Scientist: The target is a PemK-like protein from Eubacteriales: MITEGEIWLVNFPFEENPNQFLPRPVIVLNVDLPQILSTKVTKHDPRATDRYDTPIQYWKEANLKYPSTARVSKTVPLKLSNFIHFIGRANFNDLLKIQEMYTEFFFKHM

The starting nanobody, numbered sequentially along its chain, is: EVQLLESGGGLVQPGGSLRLSCAASGRTSNIKHEGWFRQAPGKGREFVATIRVRRGTTYYGDSVKGRFTISRDNSKNTAYLQMNSLRAEDTAVYYCAAAPLNLVSVTREGLYPYWGQGTQVTVSS

The two are predicted to dock like this:
Amino acid sequence: MITEGEIWLVNFPFEENPNQFLPRPVIVLNVDLPQILSTKVTKHDPRATDRYDTPIQYWKEANLKYPSTARVSKTVPLKLSNFIHFIGRANFNDLLKIQEMYTEFFFKHM
Amino acid sequence: EVQLLESGGGLVQPGGSLRLSCAASGRTSNIKHEGWFRQAPGKGREFVATIRVRRGTTYYGDSVKGRFTISRDNSKNTAYLQMNSLRAEDTAVYYCAAAPLNLVSVTREGLYPYWGQGTQVTVSS
């Protein structure tokens, strides 16, 4: 069972071509089946052009290989069929900050 | 995009009851958490109660637990706060608030982007 705060490798849609997918780590924000709201994770630093990029402070305890960034603006609903394998669990403070950034993002853009 | 409208406030004697309503309109399918905060004069906002829309799970602030009950009629997009055994310290403006996530920290007002304008509850003899 997939739960909030877990980090998974998933088939994630391309922004440019959303009918195409590549394996990417995500943080699960909410599970309301059949939708699993998930935020893209990247090893790249937060971008100056996107204020919603949120550093994952406790990346090592979350079993991520590199210092990582949650790309809150790349949060999408996924299905169970997109999920490949479990990676780890986000620290509570990281998950809280990501939720804060997502609610602001949602309010301003959605 | 989401508008919240509170009603049901008023004057009540200590020990009495009131039922507050929060009618949601607009893009209500985006509401995943909905709750109540209150603000007494000269004080900050205090968390009162919250409900997860789909699962119905509730959470209450310590000062109201056992006296207040939050519920929701999802077909009407309306949340209710049943307030029993009211005390003078419950006097406040009550605000409905909503969020597009199931929150990990339900008491933090900054996680709720949608707010109503408030309804006054006065508990006085």

Colleague: All structures and binding effects here are computed, and none has been tested by experiment.

Scientist: What does H33D do in the binder's CDR1?

Colleague: Predicted affinity increases, so this mutant becomes the reference. Neither histidine nor aspartate keeps a steady contact with the target. Elsewhere, binder L111 gains a backbone hydrogen bond to target T103, and binder N102 stops packing against target N30. Any benefit seems indirect, and the contacts leave its cause unclear.

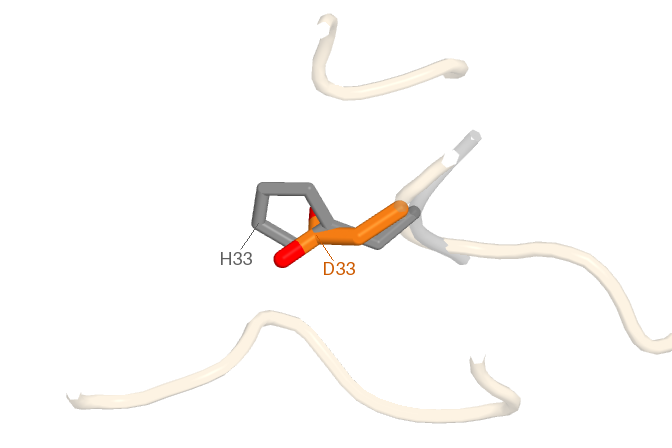
H33D, with no target residue near enough to draw; close-ups show the old side chain in gray, the new one in orange and target residues in blue. Dashes in these pictures mark polar contacts in a single prediction; the discussion ignores those that don't recur across predictions.

Scientist: With D33 in place, what about L111Y in CDR3?

Colleague: It is strongly disfavored by the calculation. The leucine lies against target L96, Q99 and E100, with its backbone bonded to T103. With tyrosine, the model finds no reliable pose. The ring may be too bulky to sit against this helix.

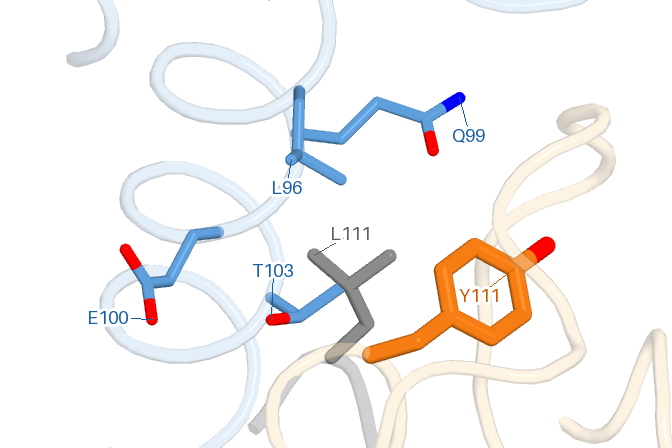
L111Y overlaid on the earlier design's pose, with target L96, Q99, E100 and T103.

Scientist: And P100S, also in CDR3?

Colleague: That mutant underperforms in silico. Proline touches target T103 and F106, while serine reaches only F106. Binder N30 also loses F106, and binder L101 loses target N30 and T103. New contacts, including a salt bridge from binder R108 to target E100, don't compensate. A small polar side chain is probably a poor partner for the F106 ring.

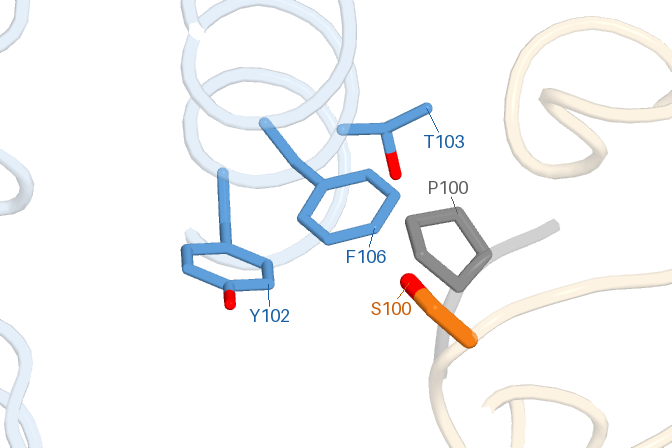
P100S beside target Y102, T103 and F106.

Scientist: How does L103Q fare, further along that loop?

Colleague: Predicted affinity decreases sharply. The leucine only grazes target Q99 and T103, and glutamine grazes just Q99. Yet binder P100, L101 and L111 all lose their contacts with target T103, even as binder R55 gains bonds to target E4 and V31. I infer that L103 helps shape CDR3, so a residue can matter while hardly meeting the target.

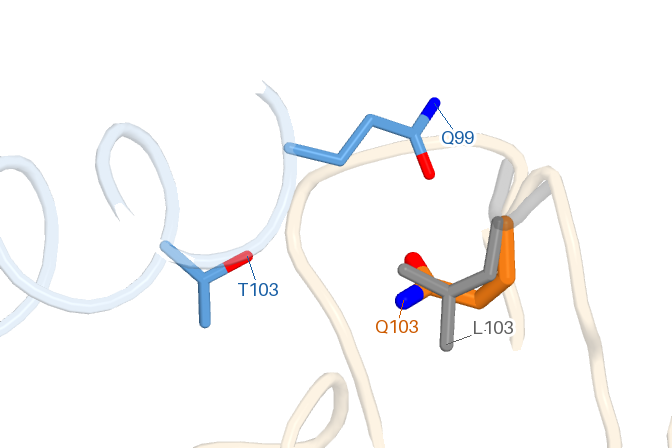
L103Q near target Q99 and T103.

Scientist: What happens with L101Y?

Colleague: By the model, it is much less likely to bind. Binder L101 nestles among target N30, Q99, Y102 and T103, and the tyrosine mutant has no dependable pose. That space may suit a compact aliphatic side chain better than a rigid ring.

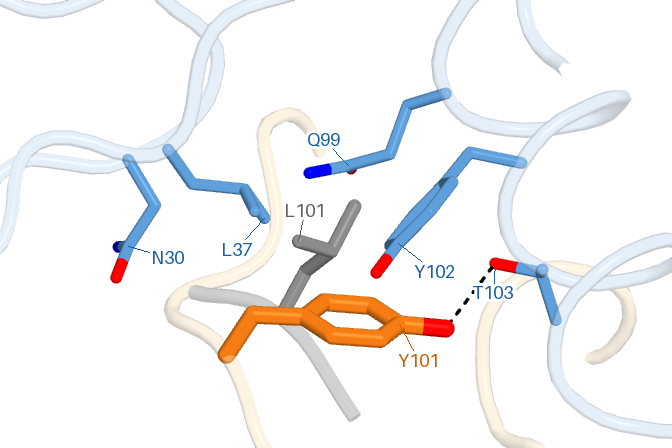
L101Y with target N30, L37, Q99, Y102 and T103.

Scientist: Suppose P100F and L111N come together.

Colleague: The pair is predicted to diminish binding greatly. Binder P100 normally meets target T103 and F106, and binder L111 covers target L96, Q99 and E100, but the mutant cannot be placed with confidence. Phenylalanine might crowd the helix, or asparagine might be too polar to replace leucine. Their effects can't be separated.

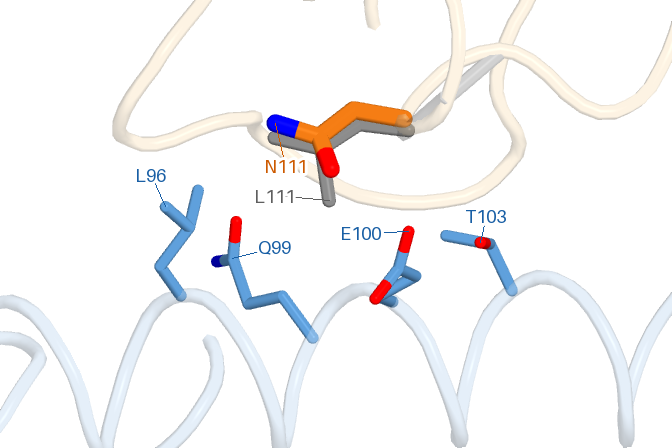
L111N superimposed on the earlier design's pose, beside target L96, Q99, E100 and T103.

Scientist: What about N30V in the binder's CDR1 with S105L in CDR3?

Colleague: This mutant outperforms in silico and becomes the reference. Valine keeps the asparagine's contact with target F106, now with a nonpolar side chain. Serine 105 only brushed target F92 and L96, whereas leucine rests against L96, which binder R108 no longer touches. Both edits plausibly match hydrophobic target surface better, though neither can be credited alone.

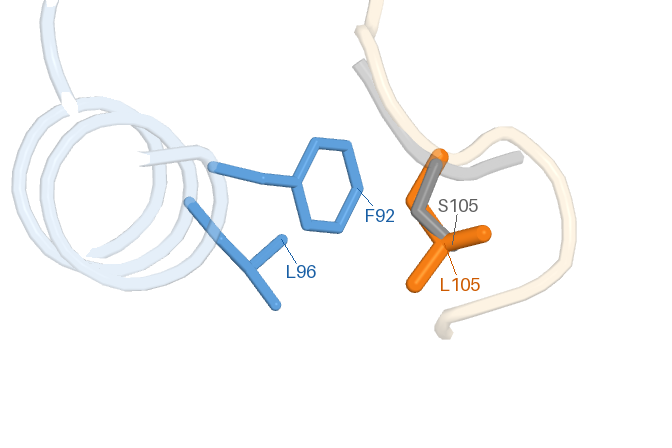
S105L beside target F92 and L96.

Scientist: Now that D33, V30 and L105 are carried forward, how does L101Y compare?

Colleague: It is again heavily disfavored by the calculation, though this time there is a pose. Tyrosine keeps the leucine's packing on target N30, Q99 and Y102 and hydrogen-bonds to T103. However, binder R27 loses its bond to the target M110 backbone, V30 leaves target F106, and R54 stops packing against target D32. Fitting the ring seems to cost contacts in the other loops.

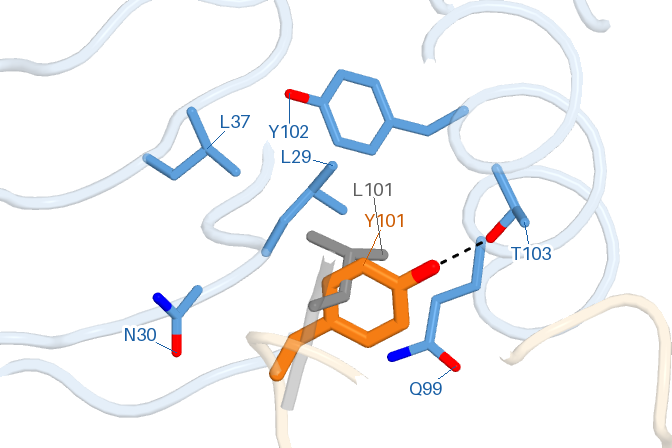
L101Y among target L29, N30, L37, Q99, Y102 and T103.

Scientist: And N102L with L103Y in CDR3?

Colleague: Predicted affinity falls steeply. In the reference, binder N102 makes backbone hydrogen bonds with target N30 and Q99, while L103 skims target Q99 and T103. No trustworthy pose emerges for the mutant. Either larger side chain could distort this stretch of the loop, but I can't say which.

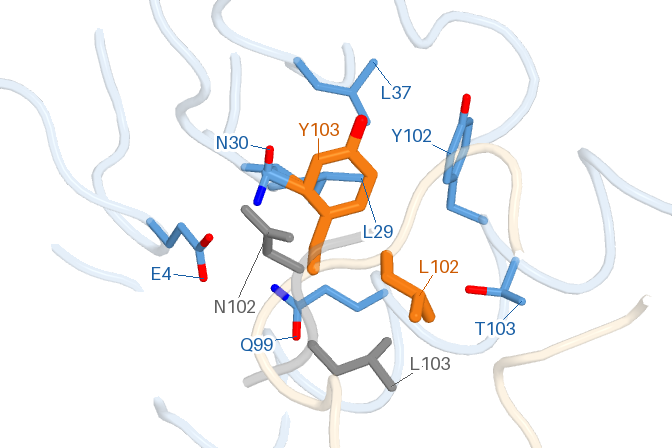
N102L and L103Y with target E4, L29, N30, L37, Q99, Y102 and T103.

Scientist: What does N102T do by itself?

Colleague: It is less likely to bind, by the model. Threonine preserves the backbone bonds to target N30 and Q99 and adds a hydrogen bond to N30. Binder L105 picks up target F92, but L101 loses target N30. Branching near the backbone may shift the loop, although these contacts don't clearly account for the decline.

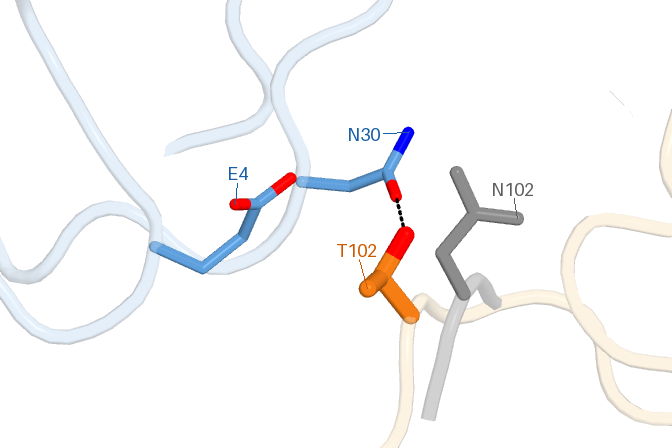
N102T next to target E4 and N30.

Scientist: How about combining L101M and L105D?

Colleague: That mutant underperforms badly in silico. Methionine retains the leucine's partners, target N30, Q99, Y102 and T103. Aspartate 105 gives up target L96 and sits against F92, putting a charge on hydrophobic surface. Binder R27, P100 and Y114 also lose contacts with target M110, T103 and F107, respectively. I suspect the aspartate, but methionine may contribute too.

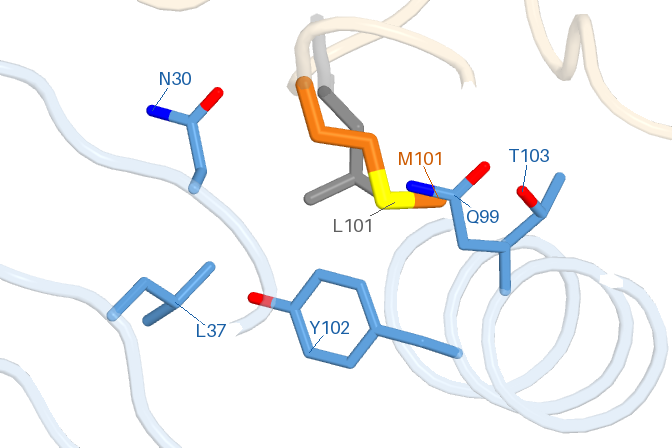
L101M surrounded by target N30, L37, Q99, Y102 and T103.

Scientist: What comes of N102H together with V104S?

Colleague: They are predicted to diminish binding severely. Binder V104 fits against target F92, L95, L96 and Q99, with a backbone bond to Q99. Serine trades all that for a hydrogen bond to target E4. Histidine 102 keeps the backbone bond to target N30 and reaches V31 and D32, but loses Q99. Uncovering the hydrophobic patch is a plausible cost, though neither edit is isolated.

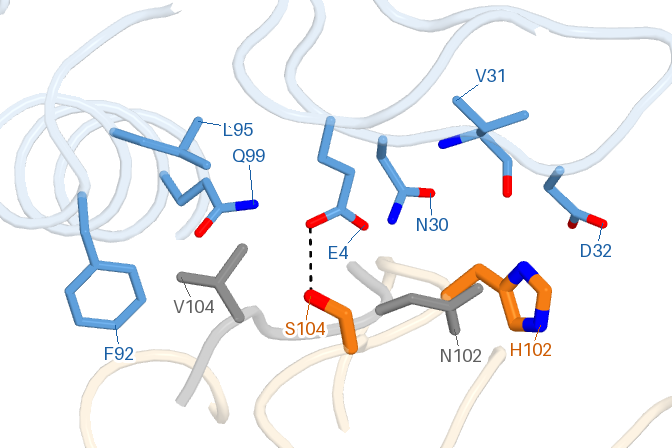
N102H and V104S with target E4, N30, V31, D32, F92, L95 and Q99.

Scientist: Back at binder position 111, what about L111S?

Colleague: The calculation disfavors it by a wide margin. Leucine's packing against target L96, Q99 and E100 gives way to an unresolved pose. Serine is probably too small and polar to cover that surface. Taken with the tyrosine and asparagine mutants, this suggests a need for a medium-sized nonpolar side chain.

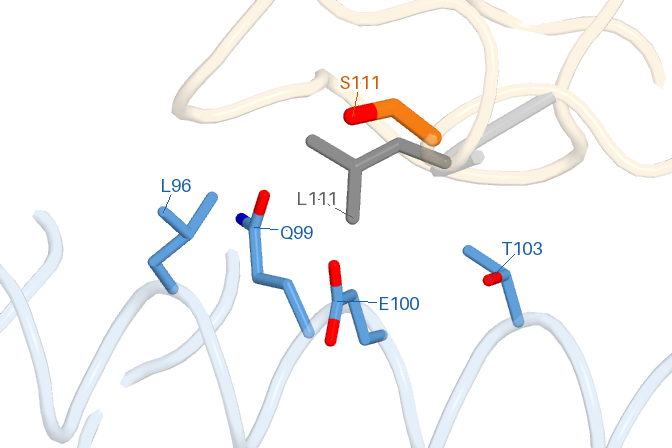
L111S placed on the earlier design's pose, with target L96, Q99, E100 and T103.

Scientist: Over in CDR2, what does R54Y do?

Colleague: Predicted affinity is about the same, and the reference stays. Arginine lies against target D32 and forms a salt bridge with it, while tyrosine makes no lasting contact. Neighboring binder R55 gains salt bridges to target D32 and E4 and a bond to the V31 backbone, which may offset the loss.

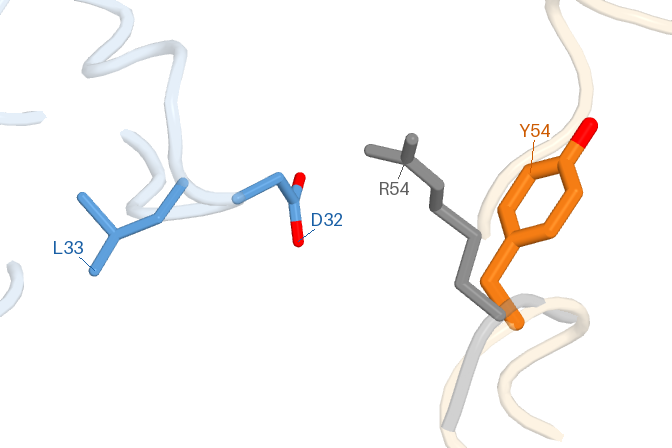
R54Y near target D32 and L33.

Scientist: And R54K?

Colleague: It ties with the reference in silico, so R54 is kept. Lysine preserves the packing and salt bridge with target D32 and adds a hydrogen bond to the target L33 backbone. This acidic spot seems content with a positive charge from either residue, or from a neighbor.

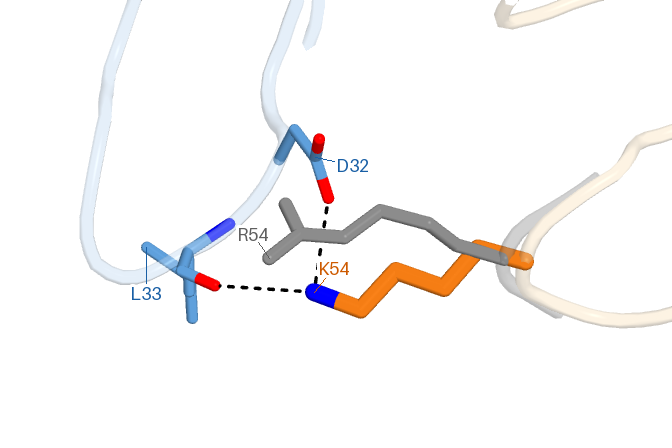
R54K near target D32 and L33.

Scientist: What happens with N102D plus L105V?

Colleague: Predicted affinity decreases markedly. Aspartate 102 keeps the backbone bond to target N30 but loses the one to Q99, and the shorter valine 105 no longer reaches target L96. The new negative charge may also be repelled by target D32 nearby. Either edit could be responsible.

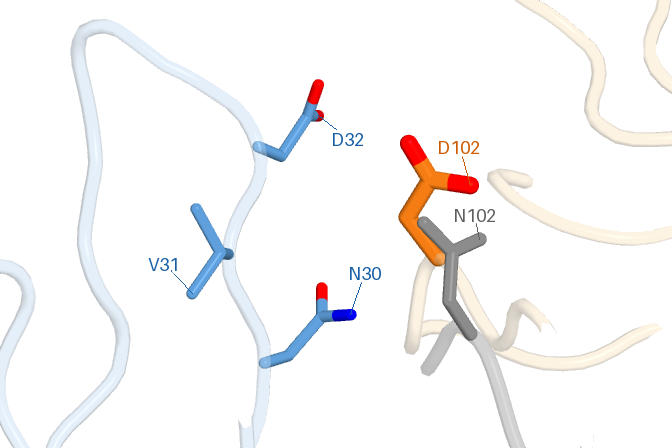
N102D beside target N30, V31 and D32.

Scientist: How does P100V compare?

Colleague: It is predicted to boost binding and becomes the reference. Valine keeps target F106 and exchanges proline's T103 contact for Y102. Binder R27 gains target F106, and binder R55 and N102 both bond to target E4. Binder L101 loses target N30 and T103, as it did with serine at 100, so that loss alone doesn't seem decisive. The likelier difference is that valine offers compact, nonpolar bulk to both aromatic rings.

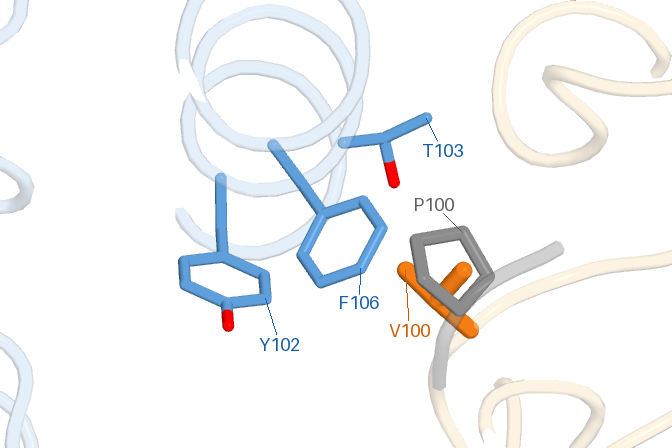
P100V with target Y102, T103 and F106.

Scientist: With V100 retained, what about reverting the binder through V30N and L105S?

Colleague: That mutant is less likely to bind, by the model. Asparagine still touches target F106, but where leucine 105 covered target F92 and L96, serine meets only F92. Binder R108 moves onto L96 and loses its salt bridge to target E100, and binder R27 leaves F106. The nonpolar pair thus seems useful here too, though each edit's share remains unknown.

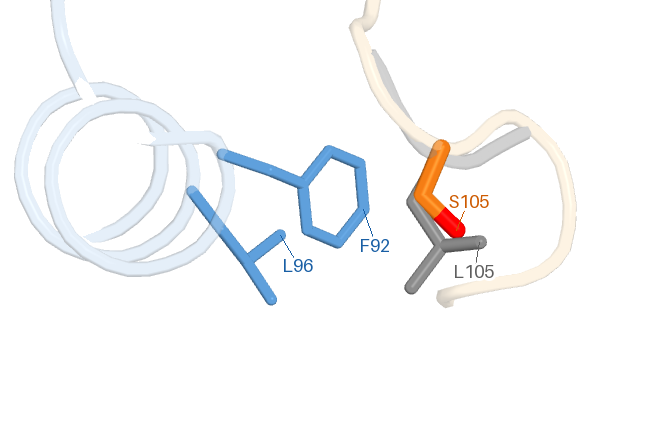
L105S beside target F92 and L96.

Scientist: Which design comes out best overall?

Colleague: The one carrying N30V, H33D, P100V and S105L. It far outperforms the start in silico, and its interface is modeled with confidence. Its sequence is: EVQLLESGGGLVQPGGSLRLSCAASGRTSVIKDEGWFRQAPGKGREFVATIRVRRGTTYYGDSVKGRFTISRDNSKNTAYLQMNSLRAEDTAVYYCAAAVLNLVLVTREGLYPYWGQGTQVTVSS

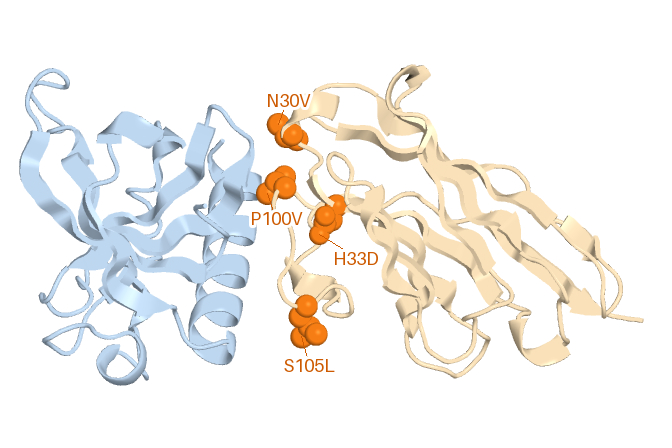
The whole final complex, with the target in pale blue, the binder in pale orange and side chains that differ from the start as orange spheres.

Scientist: So what does this target want from a binder?

Colleague: The predictions favor nonpolar coverage of the target helix from F92 to F107, mostly by CDR3. Binder V104 and L105 cover the patch around target F92 and L96. Binder L101 fits against target L29, Q99 and Y102, and L111 against Q99 and E100. Valines at binder 30 and 100 meet target F106, while binder P113 and Y114 meet F107.

They also favor keeping binder L103, apparently for loop shape, and N102, which hydrogen-bonds to target E4, N30 and Q99. Aspartate is preferred to histidine at binder 33, for unclear reasons. Around the edge, binder K32 and R54 pair with target D32, R55 with E4, and R108 with E100, although position 54 tolerates lysine or tyrosine.

By these predictions, avoid tyrosine at binder 101 or 111, serine at 100 or 111, threonine at 102 and glutamine at 103. Polar residues at 104 or 105 also look unfavorable, though that evidence comes only from paired edits.